The target is a PepSY domain-containing protein from Flavobacterium: MIEPEKAVEIVKEYLDSNKITDVIVSERVRTQTIIIPHGAMKGKELTVHTVCYDYDHPYITSAVFITINAEDGTLLYGINSTRFFEFDE

The starting antibody Fv, with heavy (HC) and light (LC) chains each numbered sequentially, is: VH: QVQLVQSGAEVKKPGSSVKVSCKASGGTDDVPIYSWVRQAPGQGLEYLGYIIDDFDLTNYNEKFKGRVTITADKSTSTAYMELSSLRSEDTAVYYCARTGGDIATFDPGHQVWGQGTMVTVSS VL: DVVMTQSPLSLPVTLGQPASISCRSSQSVLNSDGYNMLNWFQQRPGQSPRRLIYKGSNRASGVPDRFSGSGSGTDFTLKISRVEAEDVGVYYCMQDIQRSPTFGQGTKLEIK

The predicted pose of the binder on its target:
């Protein structure tokens, strides 16, 4: 099981790798066991870390939530105000 | 089943500050977003900002940036809005609204509103 | 700012008859994913607002199916198929695309 702080590091690395700038990543992490709603693991019950970031000049609909497998640190899916999204492999 | 109860009406002098509270009850394991909206007498609605409670991330309407501070206390399920340097134009009913959903699915269709707090600014 | 313009501003309706409220935005509220970031709120006399419609046409939880939203881009309509006495109040449209949310000026629905 990875620590919540590692999940924040993983998201920061993802953002850097994808050249997503002008964002603030919350250091607070929500950990929960859920049924995965989207992506390759859909329907499975997993413990996840959720990390949130928002833009420097945000609107109510600008926050992005990244869901990470708490067991191994895998990026599972993201959600913004309008849709789920997946990560490239 | 979430209910929001706001603090009582306030009468304030110009130049002072007001802090309105918004206590939630009946909540579950969701990611609450608390929004604040005001309505001047006989007028329409005006957005102030929000906080994403679990993540301590805030967003403010630029019109109010610098005068408004929105906070939340997860342990008491209470959100706060503080407006400083009050003017007579700030006389309004202040509403909080809570948008929640399962952490796995953000759902703006689940929203509840507080009863409103009248703030009167007069000399 | 995105200016939201409603019409009519006052709407007298006979009980049991349909009602229609228009909302026009000064800029498109269609986001890059194809969703219209347009909401409708109801405020009954002496009560707090409540959301009726989000993303142009989705009914919020607990909203009766006689309420429907339609439109795209800049022109939107809220319809009430059969007006009931409890529908009296002021109706607001609101955009929440990636800009500060702004509300229309309101449409007062009343029973004639």
């Amino acid at each position: 099981m990875i620590e919540p702080e590692k999940a924040v590091e993983i998201v920061k690395e993802y953002l850097d790798s994808n050249k997503i700038t002008d964002v603030i990543v919350s250091e607070r992490v929500r950990t929960q066991t859920i049924i995965i709603p989207h992506g390759a693991m859909k329907g499975k019950e997993l413990t996840v870390h959720t990390v949130c970031y928002d833009y420097d000049h945000p609107y109510i609909t600008s926050a992005v939530f990244i869901t990470i497998n708490a067991e191994d640190g895998t990026l599972l899916y993201g959600i913004n105000s309008t849709r789920f999204f997946e990560f490239d492999e | 089943q979430v209910q929001l109860v706001q603090s009582g009406a306030e009468v304030k002098k110009p130049g002072s500050s007001v802090k309105v509270s918004c206590k939630a009850s009946g909540g579950t394991d969701d990611v609450p977003i608390y929004s604040w909206v005001r309505q001047a007498p006989g007028q329409g609605l005006e957005y102030l900002g929000y906080i994403i409670d679990d993540f301590d991330l805030t967003n403010y309407n630029e019109k109010f940036k610098g005068r408004v501070t929105i906070t939340a206390d997860k342990s008491t399920s209470t959100a706060y809005m503080e407006l400083s340097s009050l003017r007579s134009e700030d006389t309004a009913v202040y509403y909080c609204a809570r948008t929640g959903g399962d952490i796995a699915t953000f759902d703006p269709g689940h929203q509840v509103w507080g009863q409103g707090t009248m703030v009167t600014v007069s000399s | 700012d995105v200016v939201m313009t409603q019409s009519p501003l006052s709407l007298p309706v006979t009980l049991g008859q349909p009602a229609s409220i228009s909302c026009r935005s000064s800029q498109s509220v269609l986001n890059s994913d194809g969703y219209n970031m347009l909401n409708w709120f109801q405020q009954r006399p002496g009560q707090s607002p409540r959301r009726l419609i989000y993303k142009g046409s989705n009914r919020a939880s607990g909203v009766p199916d006689r309420f429907s939203g339609s439109g795209s881009g800049t022109d939107f309509t809220l319809k009430i198929s059969r007006v009931e006495a409890e529908d009296v109040g002021v109706y607001y449209c609101m955009q929440d695309i990636q800009r500060s949310p702004t509300f229309g000026q309101g449409t007062k629905l009343e029973i004639k």

All structures, and the effect of every swap, are inferred by computation rather than measured.

In round 1, HC Y50I + F55S is predicted to weaken binding greatly against the starting design, which is the first reference. Both positions lie in CDR-H2. HC Y50 hydrogen-bonds to target D54 and the backbone of target Y59 and I60, while HC F55 rests on a target patch that includes T50, V51, C52 and F65. The variant cannot be placed reliably on the target. Losing the rings is a likely cause, but their effects cannot be separated.

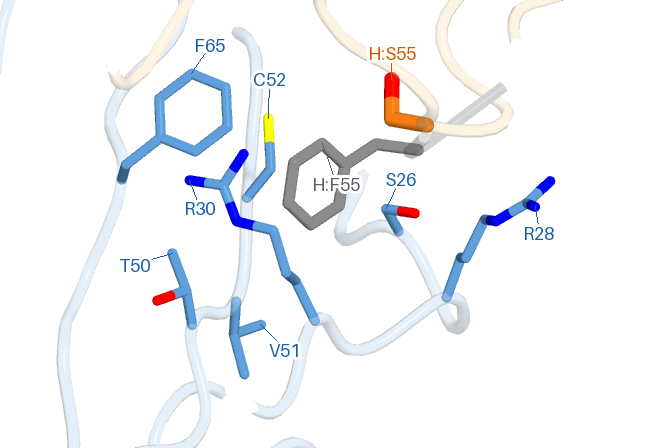
HC F55S is shown with the old side chain in gray, the new one in orange, and target residues including S26, C52 and F65 in blue. Only one of the repeated predictions is pictured each time, with dashes for its possible hydrogen bonds; some don't hold up in repeat predictions, and the text doesn't count them.

Round 2, LC Y35R, leaves predicted binding about the same. This CDR-L1 tyrosine lies against target T82, whereas arginine sits near the like charge of target R83. LC Y54 picks up a contact with target T82, which may compensate. The swap is not kept.

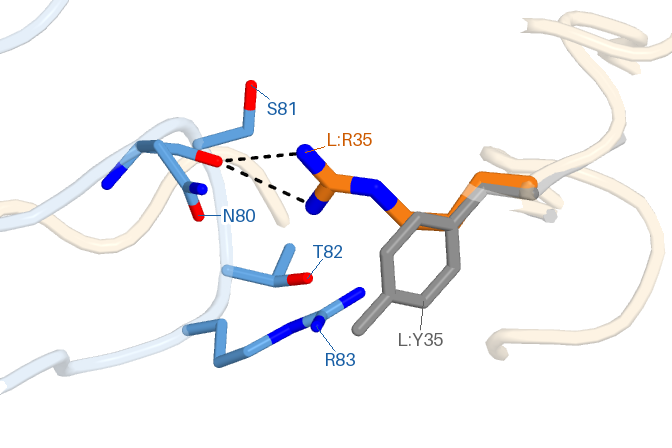
LC Y35R appears beside target N80, S81, T82 and R83, with the old binder laid onto the new pose.

Round 3 tries HC F55L + LC R99G, a far poorer predicted binder. Leucine keeps HC 55 hydrophobic but lacks the broad, flat ring, and glycine removes the CDR-L3 side chain that lies against target Y59. No dependable pose emerges, and either swap could be responsible.

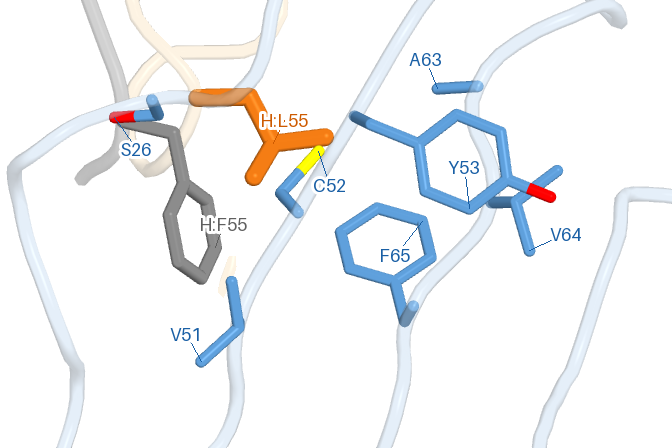
HC F55L is shown near target V51, C52 and F65, with the variant laid onto the reference pose.

In round 4, HC Y50N + F55L is predicted to destabilize the complex severely. Asparagine can form hydrogen bonds, but is probably too short to reach target D54 as tyrosine does, and leucine again replaces the ring lying on target C52 and F65. The variant's placement is too uncertain to show new contacts.

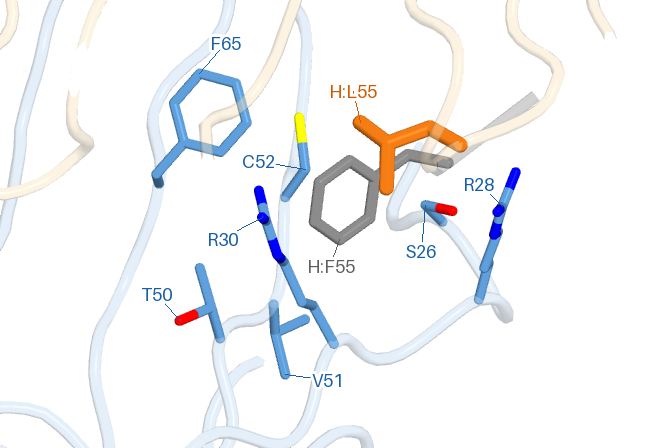
HC F55L is drawn with target S26, R28, R30, T50, V51, C52 and F65.

Round 5, HC I52L + I103L, makes little difference to predicted binding. HC L52 keeps the contact with target F65 and adds target A63. In CDR-H3, HC 103 shifts from target R30 to target T50 and F65. Both swaps preserve size and hydrophobicity, which may be why they are tolerated. The reference stays as it is.

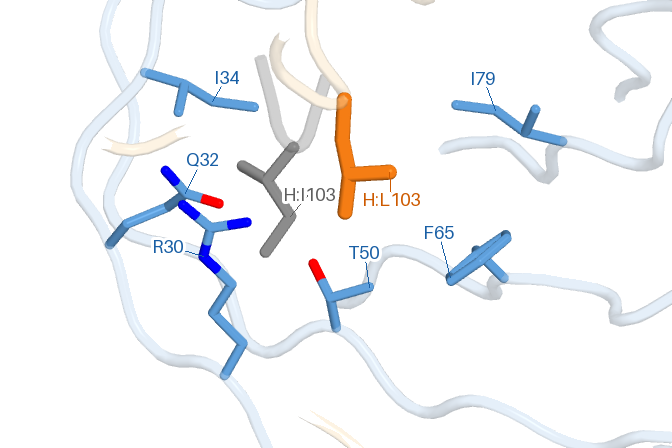
HC I103L is shown among target residues including R30, T50 and F65.

In round 6, HC I52D is predicted to bind more weakly. The isoleucine lies against target F65, and the aspartate variant has no reliable pose. Since leucine is tolerated here, the likely problem is placing a charged group, which prefers water, against a nonpolar ring.

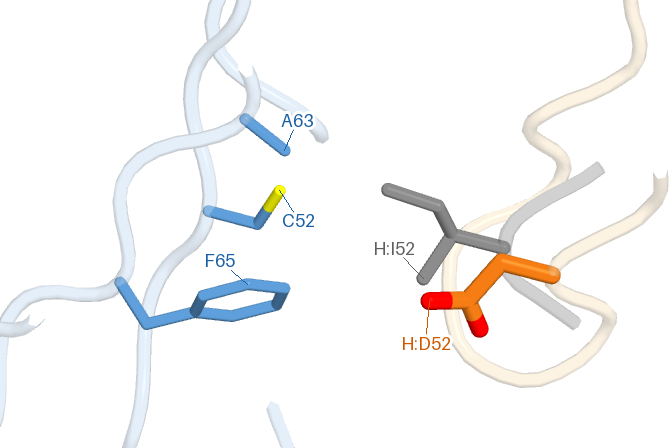
HC I52D appears with target C52, A63 and F65.

Round 7, LC M37T, leaves the predicted stability of the complex essentially unchanged. The CDR-L1 methionine reaches target T82, while the shorter threonine makes no consistent contact. Elsewhere, HC V31 comes to rest on target F65. The methionine contact seems dispensable, but the swap is not carried forward.

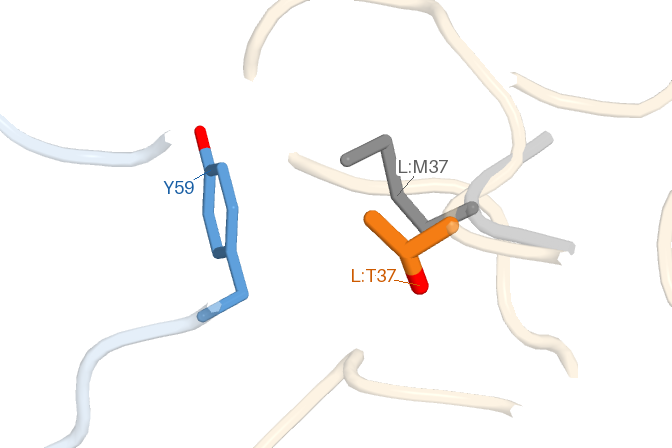
LC M37T is drawn with target Y59, with the old binder overlaid on the new pose.

In round 8, LC D33E is predicted to bind about as well as the reference. This CDR-L1 aspartate hydrogen-bonds to target T82 and forms a salt bridge with target R83. The longer glutamate only grazes target N80 and T82, and HC V31 again meets target F65. The lost polar contacts may be worth little, or may be offset. Aspartate stays.

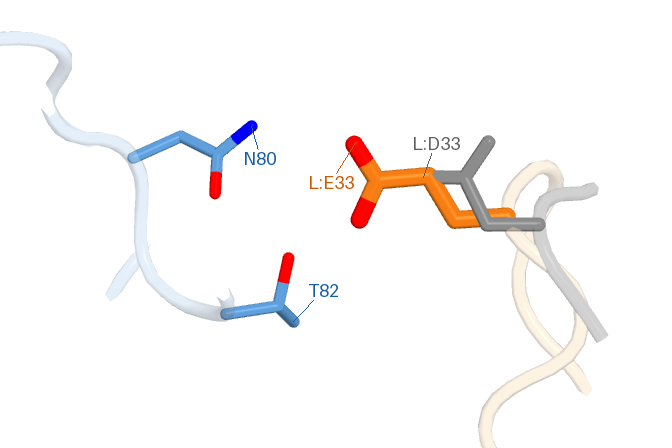
LC D33E is shown near target N80 and T82, with the old binder laid onto the new pose.

Round 9 pairs LC N31L + D33W and is predicted to weaken binding. In the reference, LC N31 only brushes target T82, alongside the polar contacts of LC D33. The variant cannot be positioned with confidence. Bulky hydrophobic groups may suit this polar stretch of the target poorly, though neither swap is tested alone.

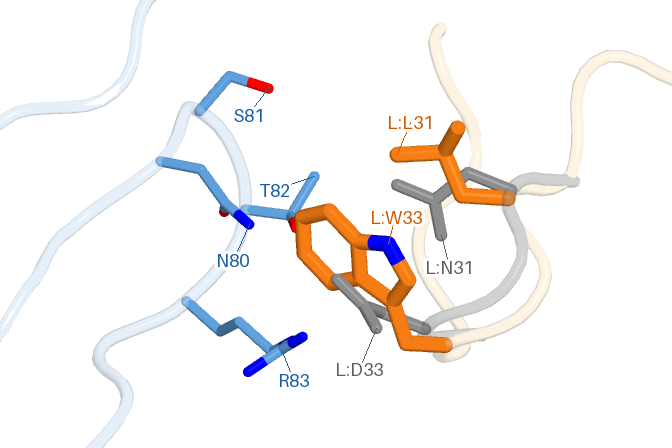
LC N31L + D33W appears by target N80, S81, T82 and R83, with the variant laid onto the reference pose.

In round 10, HC Y50F + F55G is predicted to bind far more weakly. Phenylalanine keeps the ring at HC 50 but lacks the hydroxyl that bonds to the target. Glycine removes the whole side chain at HC 55 and may also loosen the loop. With no trustworthy pose, the loss cannot be divided between them, and the starting design remains the reference.

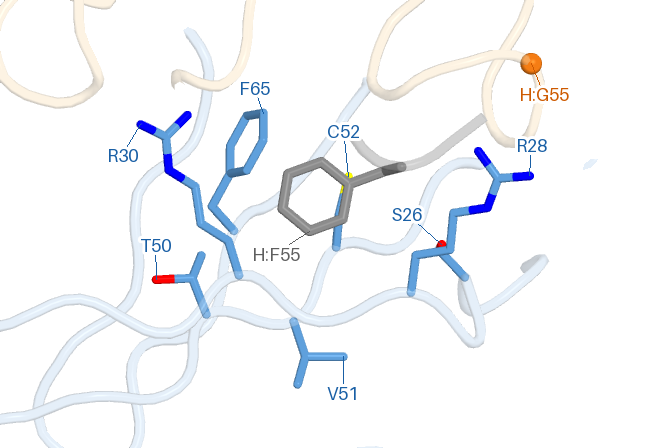
HC F55G is shown with target residues including T50, C52 and F65, with the variant overlaid on the reference pose.

Round 11, HC I103L + A104T, is predicted to strengthen binding. HC L103 leaves target R30 for target T50 and F65, and its backbone hydrogen-bonds to target Y77. Where HC A104 only skims the surface, the larger threonine settles against target I34 and P37. HC Y47 and Y50 meanwhile lose their packing against target I60. HC I103L brings no gain in round 5, which hints at a role for threonine, but its partner there differs. Both swaps enter the reference.

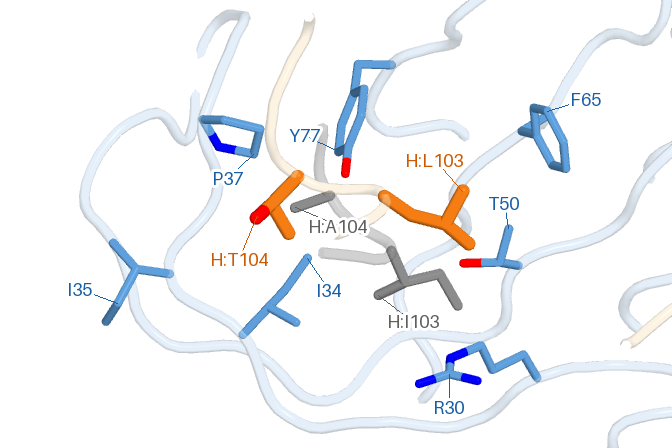
HC I103L + A104T is drawn with target residues including I34, P37, T50, F65 and Y77.

In round 12, HC P108W is predicted to stabilize the complex. The CDR-H3 proline hardly reaches target S81, whereas tryptophan spreads across target F65, I79, N80 and S81. HC T104 also meets target F84, and LC K55 bonds to the backbone of target S81, although HC L103 gives up target T50 and Y77. The large ring probably covers surface that proline leaves open. This variant becomes the reference.

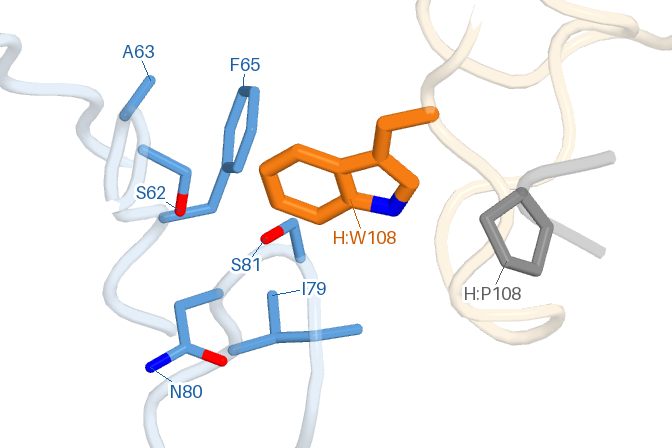
HC P108W appears with target residues including F65, I79, N80 and S81, with the old binder laid onto the new pose.

Round 13, HC D30E + D54Y, has no clear effect on predicted binding. HC 54 trades its salt bridge with target R30 for tyrosine packing against the same residue. In CDR-H1, HC 30 goes from a faint contact with that arginine to a salt bridge and a backbone hydrogen bond. One acidic partner appears to stand in for another, and neither swap is kept.

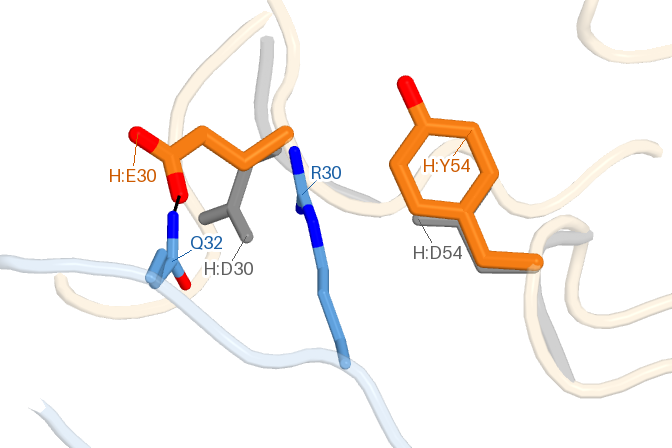
HC D30E + D54Y is shown beside target R30 and Q32.

In round 14, LC Y35V + S100P is predicted to bind more tightly. Valine keeps the tyrosine's contact with target T82, and LC 100 has no consistent target contact before or after. The gains lie elsewhere in CDR-L3: the LC D96 backbone bonds to target T61, and LC R99 bonds to the backbone of target H57 and lies against target T61. Proline may hold the loop in a favorable shape, but its effect is not isolated from that of valine. Both swaps join the reference.

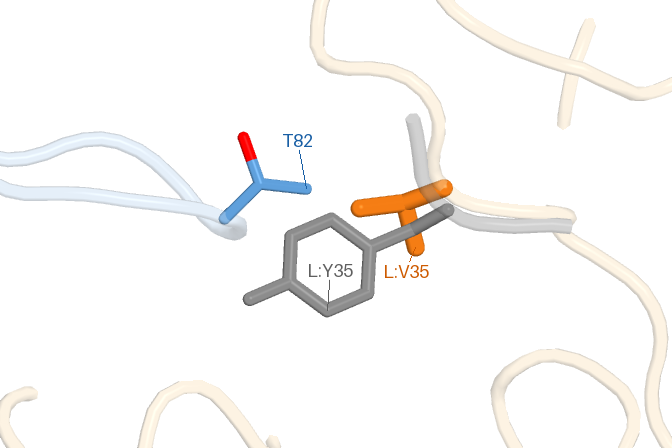
LC Y35V is drawn next to target T82.

Round 15, HC N59D + LC R99Q, gives a much poorer predicted binder. In the reference, LC R99 forms a salt bridge with target D54 and hydrogen-bonds to the target backbone at Y55, H57, P58 and T61. Glutamine retains only packing against target P58. HC 59, in CDR-H2, moves from a light touch on target Y55 to lie against target P58 too. Losing the arginine network is a plausible cause, though the added negative charge may contribute. The pair is dropped.

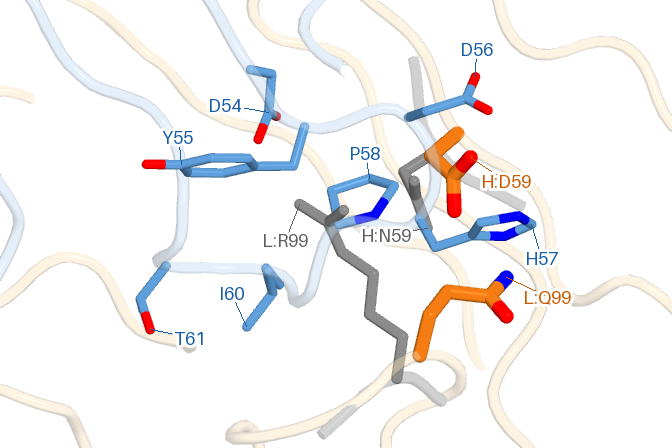
HC N59D + LC R99Q appears with target residues including D54, Y55, H57, P58 and T61.

In round 16, HC F55E + W108Y is predicted to destabilize the complex greatly. Glutamate still touches target S26, C52 and F65 and even forms a salt bridge with target R30, but loses the packing against target R28 and T50. HC Y108 merely grazes target I79, N80 and S81, and both it and HC I52 lose target F65. The new charge pair apparently cannot make up for reduced aromatic packing at the two positions. The reference is unchanged.

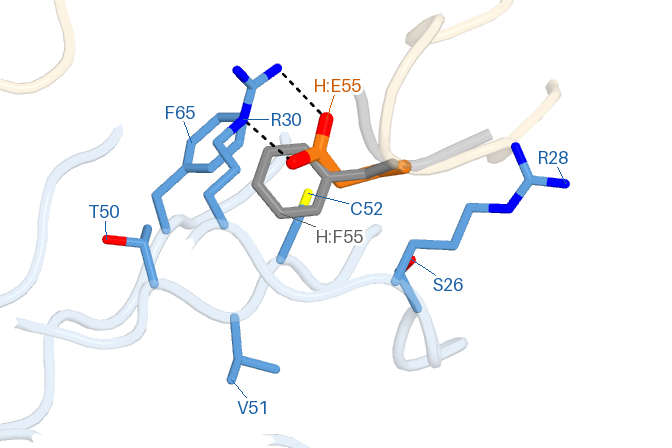
HC F55E is shown among target residues including S26, R30, C52 and F65.

Round 17, LC D96N + Q98R, is level with the reference in predicted binding. LC N96 keeps the hydrogen bond to target T61, which comes from its backbone and so presumably does not need an acid. LC R98 lies against target Y59 just as glutamine does. Neither swap is adopted.

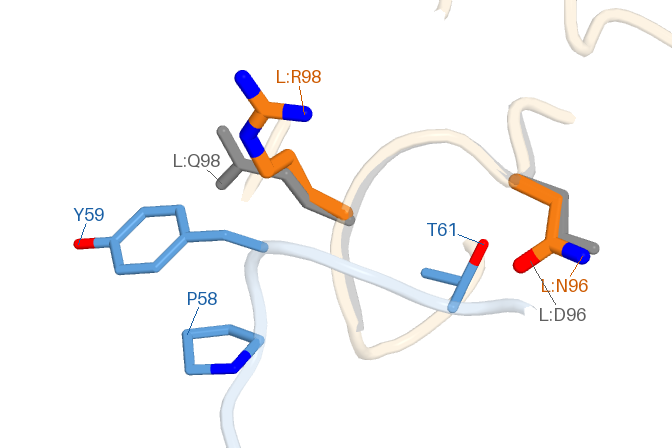
LC D96N + Q98R is drawn with target P58, Y59 and T61.

The best design of the series is the round 14 variant, a far better predicted binder than the start, with a confidently modelled interface. It carries HC I103L + A104T + P108W and LC Y35V + S100P: VH: QVQLVQSGAEVKKPGSSVKVSCKASGGTDDVPIYSWVRQAPGQGLEYLGYIIDDFDLTNYNEKFKGRVTITADKSTSTAYMELSSLRSEDTAVYYCARTGGDLTTFDWGHQVWGQGTMVTVSS VL: DVVMTQSPLSLPVTLGQPASISCRSSQSVLNSDGVNMLNWFQQRPGQSPRRLIYKGSNRASGVPDRFSGSGSGTDFTLKISRVEAEDVGVYYCMQDIQRPPTFGQGTKLEIK

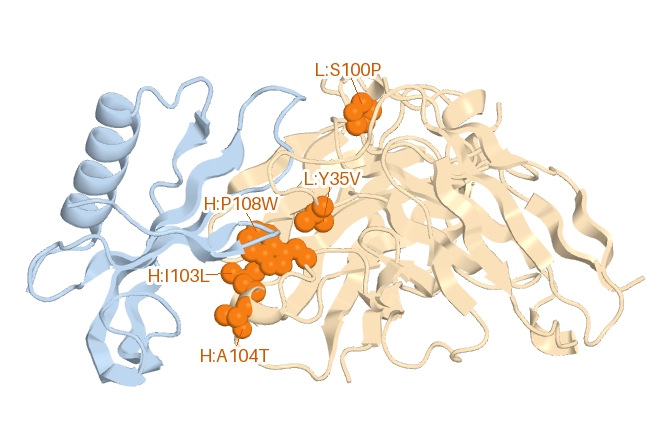
The whole final complex is shown with the target in pale blue, the binder in pale orange, and side chains that differ from the start as orange spheres.

The predictions favor a binder that covers target F65 and its surroundings with aromatic and hydrophobic side chains: phenylalanine at HC 55, isoleucine or leucine at HC 52 and 103, and tryptophan at HC 108. Single swaps support HC I52 and W108, while the case for HC F55 rests on paired swaps that all fare badly. HC T104 and F106 extend the packing toward target F84.

Around this core, they favor tyrosine at HC 50 and arginine at LC 99 to engage target D54 and the loop after it, perhaps helped by proline at LC 100, though this evidence also comes from pairs. Acids at HC 54 and 56 meet target R30 and R28, and the partner for target R30 can apparently move to HC 30. The CDR-L1 edge near target T82 is more forgiving, accepting LC E33, V35, R35 or T37.

The changes to avoid are an acid at HC 52, smaller or charged replacements for the aromatics at HC 50, 55 and 108, loss of LC R99, at least alongside an acid at HC 59, and bulky hydrophobic residues at LC 31 and 33 together.